User: What is the target, and where does the binder sit on it?

Model: The sequence comes from a Sphingomonas sp. NBWT7 protein containing a peptidase M10 serralysin C-terminal domain. The site is a largely hydrophobic face of strands, edged by loops. All structures and binding outcomes here are computed predictions, not measurements, and only experiments could confirm them.

User: Here is the target: MNGGSGNDTLLSSSGGGITRGGDGNDTIRGYGLVLGDAGSDTFVYDATSSYSGATIGDFTRGEDKMDLSALDIDYNNLSFIRAENYLVVFVVDDAGNYTGQGFAAKDVPFLLESDFLF

And here is the starting binder, a 68-residue minibinder: DPERERSLESRREVRRSLERLLRLARKQGGKNSPAGRNFRFFIDLLEEMSEDEREVAREALKEWEKLQ

Modelled complex:
């Protein structure tokens, strides 16, 4: 799926595949590999998806945002695991136990609170 | 070798995380639970990495197949 130019809102389909925002400031929901391409993009994690987990392939800190507002959590509910060139993010409860939700960012060494919308 | 040591520690952390997800998936109802889906997501991610991480994925996939 490719949004092309302009500010688009994209919802990736089931079954995986690649979703691209294209040029412009895009809002992208989905699972599988998602790419914002050029612009200030917002990657939305939709916990209602049956196939949770998305890999953001080109997140740019200071330009893009990860929108976790649908999850009703804050930064302290995130656990980060580095695996080669991926930063894997799992949601934890206030006691630090995994809740079962997660996603990943490729080629991103770290994420700070300012990289998210809660 | 500091790079080798960091790689070994990273793989240990990955294995611990997979074990936590696997245990949670069993409690949540298996493959179609949130933890089960993220366990499989992590397997698929590791399969895109180097051979050492792909071996971790193959081991984890065997446990995936045992989930209800």
């Amino acid at each position: 799926m490719n949004g092309g130019s302009g500010n688009d809102t994209l919802l990736s389909s089931s079954g995986g595949g690649i979703t691209r925002g294209g040029d412009g400031n895009d809002t992208i929901r989905g699972y599988g590999l998602v790419l914002g391409d050029a612009g200030s993009d917002t990657f939305v994690y939709d916990a209602t998806s049956s196939y949770s987990g998305a890999t953001i392939g080109d997140f740019t800190r200071g330009e893009d945002k990860m929108d976790l507002s649908a999850l009703d959590i804050d930064y302290n509910n995130l656990s980060f695991i580095r695996a080669e060139n991926y930063l894997v993010v799992f949601v934890v409860d206030d006691a630090g136990n995994y809740t079962g939700q997660g996603f990943a960012a490729k080629d991103v060494p770290f994420l700070l609170e300012s990289d998210f919308l809660f | 070798d500091p790079e080798r040591e960091r790689s070994l520690e990273s793989r240990r952390e990955v294995r611990r995380s997979l074990e936590r997800l696997l245990r949670l998936a069993r409690k949540q109802g298996g493959k179609n639970s949130p933890a089960g889906r993220n366990f499989r997501f992590f397997i698929d991610l590791l399969e895109e990495m180097s051979e050492d991480e792909r071996e971790v994925a193959r081991e984890a996939l065997k446990e995936w197949e045992k989930l209800q």

How do they meet?

Model: The binder's first helix runs along the target's I81, A83 and Y98. Its second helix sets F41 against the target's G53, A54, F103 and A104, F42 against V88 and F90, and L45 against Y86. The loop after that helix meets the target's E84. This design is our first baseline.

User: The first round is E13A/P34E/F42S. What happens?

Model: The calculation strongly disfavors it, and the baseline stays. Originally, E13 rests on the target's I81, P34 on its G100, and F42 on its V88 and F90. The variant has no reliable pose, so its contacts are unknown. Replacing a large hydrophobic ring with a small polar serine is a plausible cause, though the three changes cannot be separated.

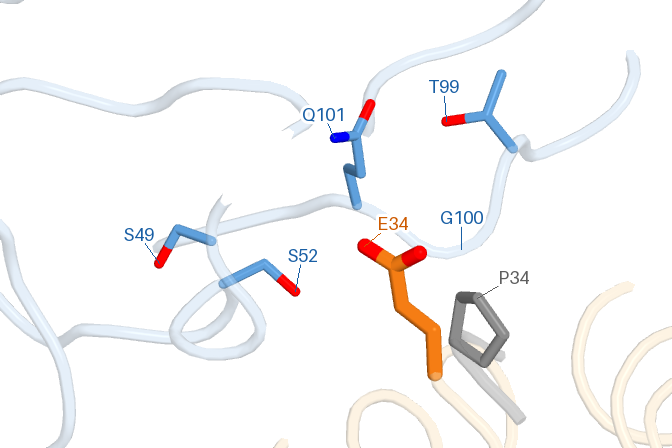
P34E is shown near the target's T99, G100 and Q101, with the old side chain gray, the new one orange and target residues blue. Each close-up shows one of several predicted models, with close polar atoms joined by dashes; the description keeps to bonds found in a majority of the models.

User: What about L8E/S10E/L45I?

Model: This one is predicted to bind more tightly and becomes the baseline. S10 hydrogen-bonds to the backbone of the target's R82, whereas E10 forms a salt bridge with that arginine. I45 keeps the leucine's contact with the target's Y86 and also reaches A104. Position 8 has no lasting contact in either form. Elsewhere, the binder's N38 and F41 pick up the target's F90, while its S17 lets go of Y98. The charge pairing and the extra packing could each contribute.

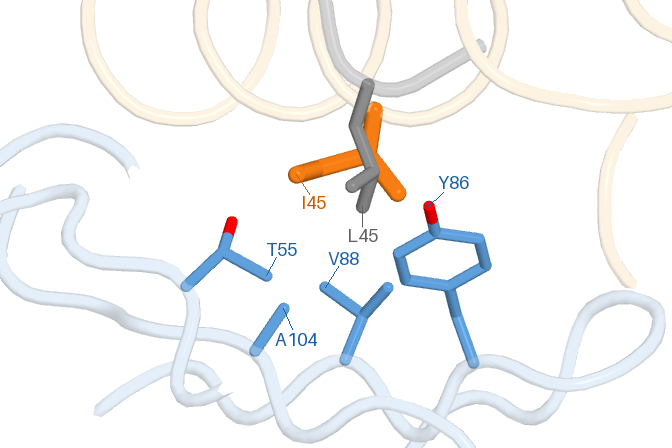
L45I is shown with the target's T55, Y86, V88 and A104.

User: How does E47M/E53F fare?

Model: It is favored by the calculation, and both changes carry forward. E53 puts a negative charge beside the target's negative E84. F53 removes that pairing and lays its ring against both A83 and E84, so relieved repulsion and added packing are the likely explanation. Neither residue at position 47 holds a steady contact, although an indirect effect remains possible. The binder's E10 also gains a hydrogen bond to the backbone of the target's E84.

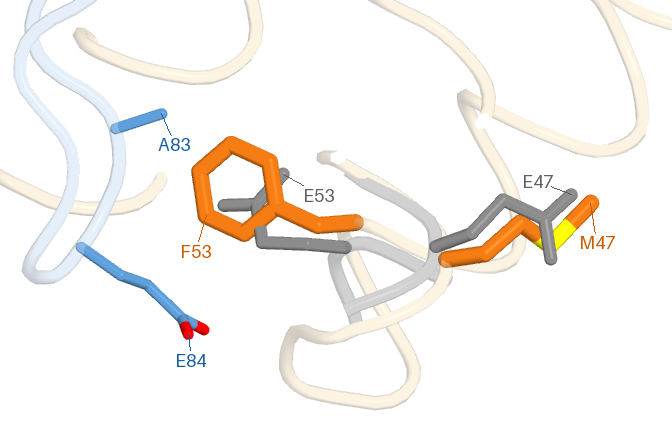
The close-up of E53F and E47M includes the target's A83 and E84.

User: And A35H/F42Y/S50N?

Model: Much weaker binding is predicted, so none is kept. In the baseline, A35 only grazes the target's G100, F42 lies on its V88 and F90, and the binder's S50 hydrogen-bonds to the target's E84 through both backbone and side chain. No dependable pose emerges for the variant. Tyrosine may bring a hydroxyl into a hydrophobic spot, and asparagine may disturb the bonding to E84, but both are inferences.

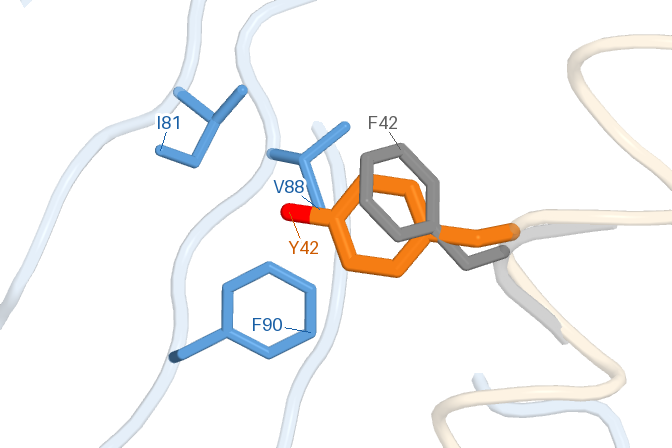
F42Y is laid onto the earlier design's pose, beside the target's I81, V88 and F90.

User: What does L21I/R37K do?

Model: It is heavily disfavored by the calculation and is dropped. I21 touches the target's F90 and Y98, just as L21 does. R37 rests against the target's Y51, while K37 merely brushes Y51 and S52, and the binder's P34 loses the target's G100. Arginine's flat guanidinium group may suit a tyrosine ring better than lysine's tip does, but these modest shifts do not fully explain so large a drop.

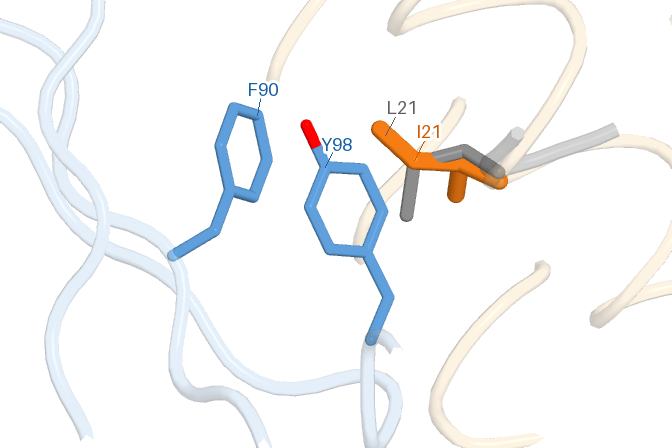
L21I appears with the target's F90 and Y98.

User: Next is V14M/R20Y.

Model: The pair is predicted to bind more weakly, leaving the baseline as it is. V14 hardly reaches the target's I81 and A83, whereas M14 settles against I81 and V88. R20 lies on the target's Y98 and hydrogen-bonds to the backbone of G96. Y20 keeps Y98 but bonds to N97 instead. Meanwhile the binder's L21 loses the target's F90 and Y98, so the new contacts may come at the expense of existing hydrophobic packing.

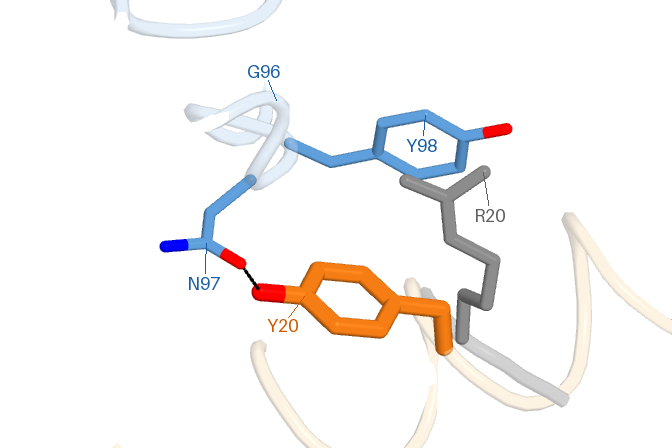
R20Y is drawn with the target's G96, N97 and Y98.

User: How about S17F/R37K?

Model: Predicted binding is far weaker, and the baseline holds. F17 contacts the target's I81 and Y98 as S17 does, but cannot make the serine's hydrogen bond to Y98. K37 stays on the target's Y51 and adds a bond to the backbone of the target's S50. The binder's R20 loses its bond to the target's G96, and its L21 comes off Y98. The bulky ring may displace its neighbors, though R37K could also be responsible.

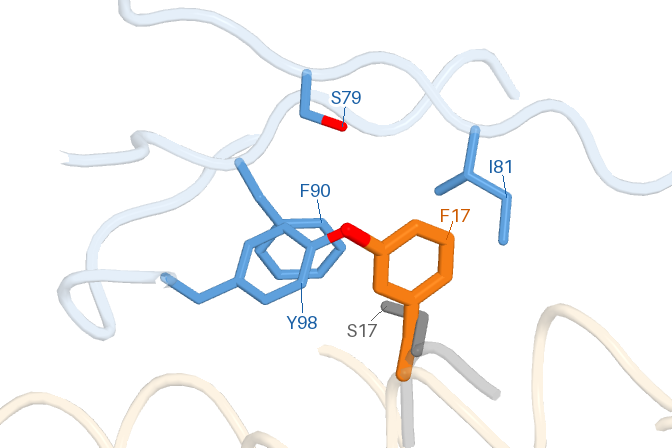
S17F is shown among the target's S79, I81, F90 and Y98.

User: What comes of R20Q/L21M?

Model: The calculation disfavors it, so it is set aside. Q20 still rests on the target's Y98 but lacks the arginine's hydrogen bond to the G96 backbone. M21 retains the leucine's partners, the target's F90 and Y98. Farther along, the binder's L24 and Q28 lose the target's T99. The first helix seems to sit less snugly along this edge, through either change or both.

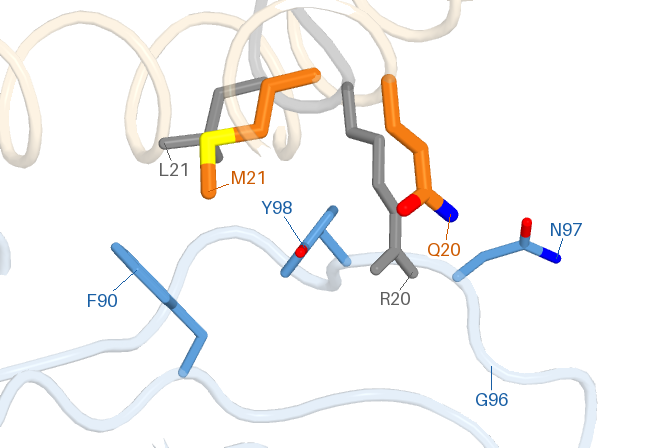
L21M and R20Q appear with the target's F90, G96, N97 and Y98.

User: And the round with A35Q/R37K/I45Q?

Model: It is strongly disfavored by the calculation and goes no further. The baseline has A35 near the target's G100, R37 on its Y51 and I45 on its Y86, while the variant cannot be placed with confidence. A polar glutamine probably suits the hydrophobic surface under position 45 poorly, but the recurring R37K clouds that reading.

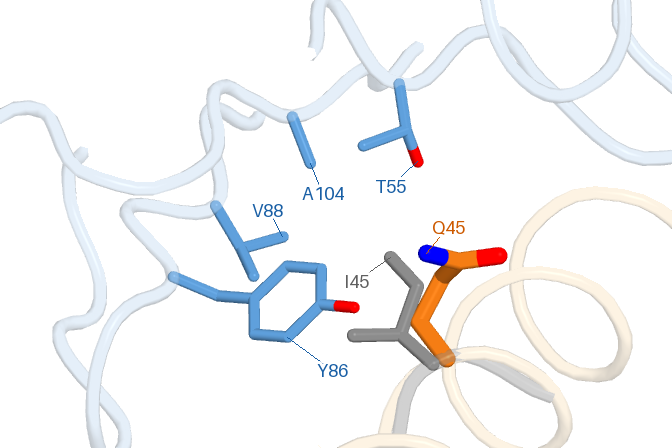
I45Q is overlaid on the earlier design's pose, with the target's T55, Y86, V88 and A104.

User: What is the result for R37E/S50V?

Model: This variant is predicted to bind much more weakly, and it is not adopted. Its pose is too uncertain to read. Chemically, valine lacks the hydroxyl that the binder's S50 offers to the target's E84, and glutamate reverses the charge that R37 holds against the target's Y51. Either could matter.

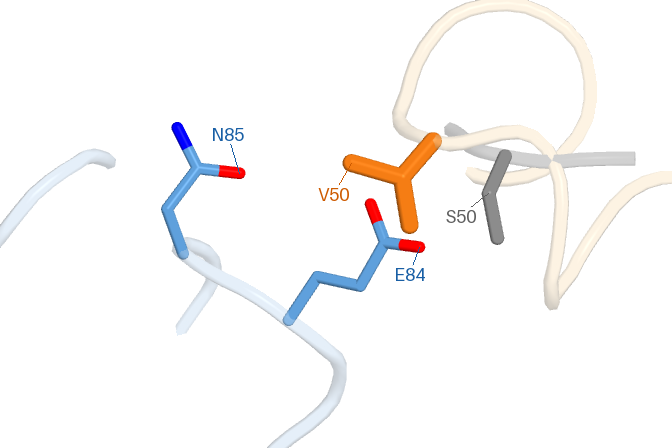
S50V is placed on the earlier design's pose, next to the target's E84 and N85.

User: How does L21Y/R37L turn out?

Model: The calculation disfavors it by a wide margin, so the baseline stands. L21 normally sits against the target's F90 and Y98, and R37 against its Y51, but the variant has no trustworthy pose. Tyrosine might crowd the space that leucine occupies. Every round replacing R37 has fared badly, which suggests the arginine matters, although it is never changed alone.

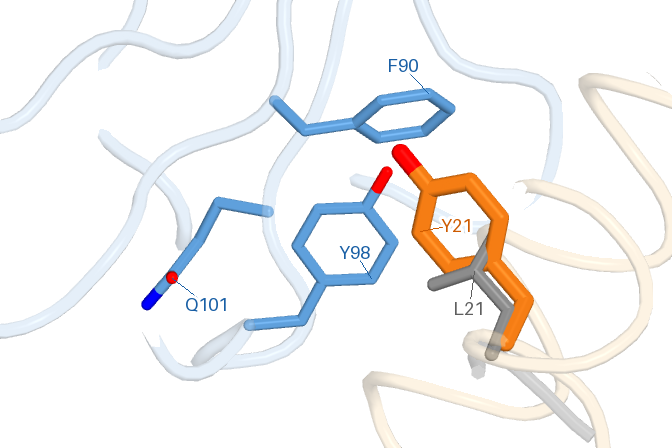
L21Y is superimposed on the earlier design's pose, with the target's F90, Y98 and Q101.

User: What about P34Y/F41Y?

Model: A large loss of binding is predicted, and neither change is retained. P34 lies on the target's G100, and F41 nestles among its S52, G53, A54, F103 and A104. The variant's placement is unreliable. Such a close-fitting spot may not accommodate an added hydroxyl, and losing proline could also alter the start of the second helix.

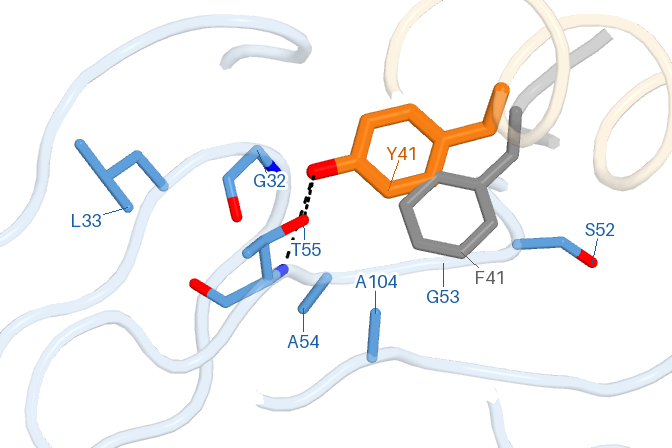
F41Y is shown with the target's G32, L33, S52, G53, A54, T55 and A104.

User: And R20K/F41Y?

Model: It too is predicted to bind far more weakly and is discarded. K20 keeps the target's Y98 but not the bond to G96. Y41 hydrogen-bonds to the backbone and side chain of the target's T55 and touches G32, while giving up S52, F103 and A104. The hydroxyl seems to draw the ring away from its hydrophobic seat. That would fit both F41Y rounds, though each includes another change.

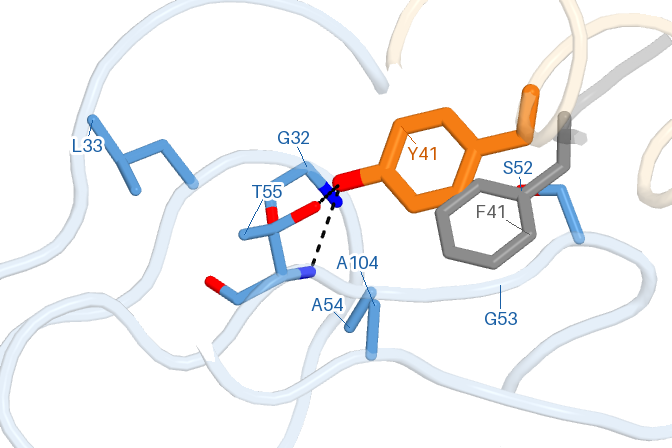
F41Y from this round appears with the target's G32, S52, G53, A54, T55 and A104.

User: What happens with L24D/F42L?

Model: Tighter binding is predicted, making this the new baseline. L24 lies on the target's Y98 and T99, whereas D24 only skims Y98. L42 keeps the target's F90 but leaves V88, which the binder's F41 now reaches. The binder's N38 regains a hydrogen bond to the backbone of the target's G100, while its S17 loses Y98. A smaller hydrophobic residue at 42 may let the second helix settle better, but the contacts do not show which change brings the gain.

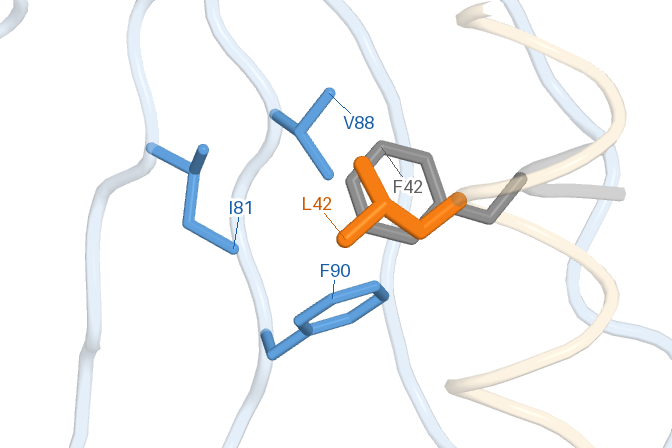
F42L is drawn with the target's I81, V88 and F90.

User: How does N38Q/M49F do?

Model: The calculation strongly disfavors it, and the baseline is unchanged. Q38 keeps the asparagine's contacts with the target's F90 and G100 and adds a bond to the Q101 backbone. F49 touches the target's A83, E84 and Y86, as M49 does. However, the binder's F41 and I45 both lose the target's V88, and I45 also loses A104. The larger side chains may prop the helix away from the strands.

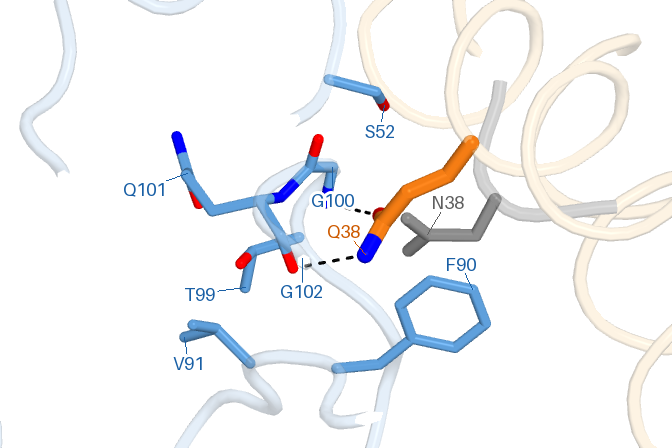
N38Q is shown with the target's F90, T99, G100, Q101 and G102.

User: What about E10F/L42V?

Model: Binding is predicted to be much weaker, so both are left out. In the baseline, E10 touches the target's A83 and bonds to the E84 backbone, and L42 rests on its F90. The variant yields no convincing pose. Phenylalanine's side chain cannot make that hydrogen bond, and valine may be too short to reach F90, besides being less suited to a helix.

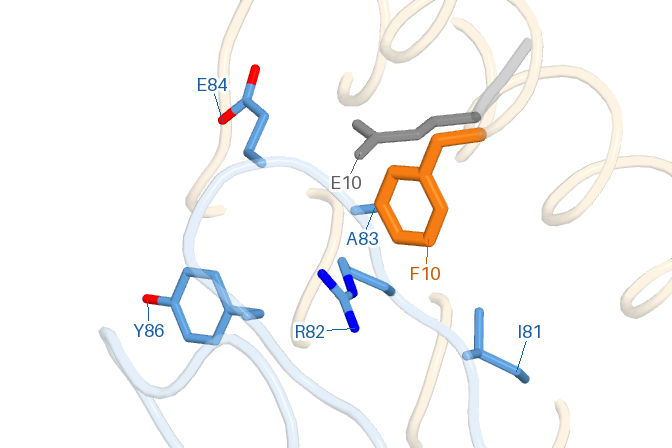
E10F is laid over the earlier design's pose, near the target's I81, R82, A83, E84 and Y86.

User: Which design is best overall?

Model: It carries L8E/S10E/L24D/F42L/L45I/E47M/E53F and is predicted to bind far more tightly than the start, with a confidently modelled interface.

Its sequence is: DPERERSEEERREVRRSLERLLRDARKQGGKNSPAGRNFRFLIDILMEMSEDFREVAREALKEWEKLQ

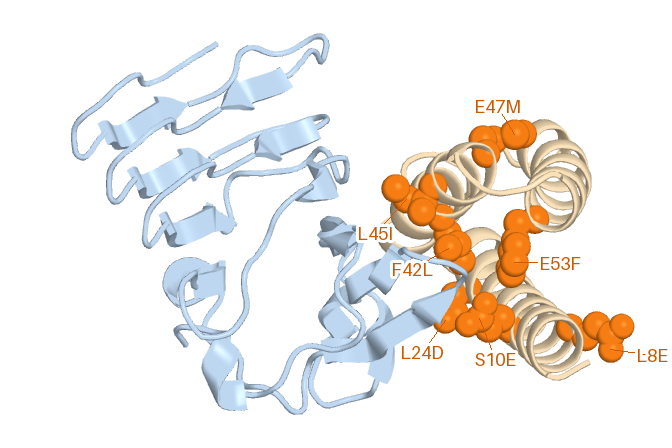
The whole final complex shows the target in pale blue, the binder in pale orange and the side chains that differ from the start as orange spheres.

User: So what does this target want from a binder?

Model: The predictions favor a hydrophobic second helix against the strands. That means phenylalanine at 41 reaching the target's V88, F90, F103 and A104, leucine at 42 on its F90, and isoleucine at 45 on its Y86, V88 and A104. Asparagine at 38 ties this helix to the target's G100 backbone.

Around the target's A83 and E84, they favor methionine at 49, a hydrogen-bonding serine at 50, phenylalanine in place of a like charge at 53, and glutamate at 10 bonding to the backbone. They also favor keeping the binder's R20 and L21 on the target's Y98, along with the binder's small S17 and its R37.

The calculation disfavors designs with polar groups at 41, 42 or 45, valine at 42, replacements for the binder's R37 or S50, or added bulk at 17, 21, 38 or 49. Because the changes always come in groups, these are patterns rather than isolated effects. Across them, extra hydrogen bonds do not appear to make up for lost hydrophobic packing.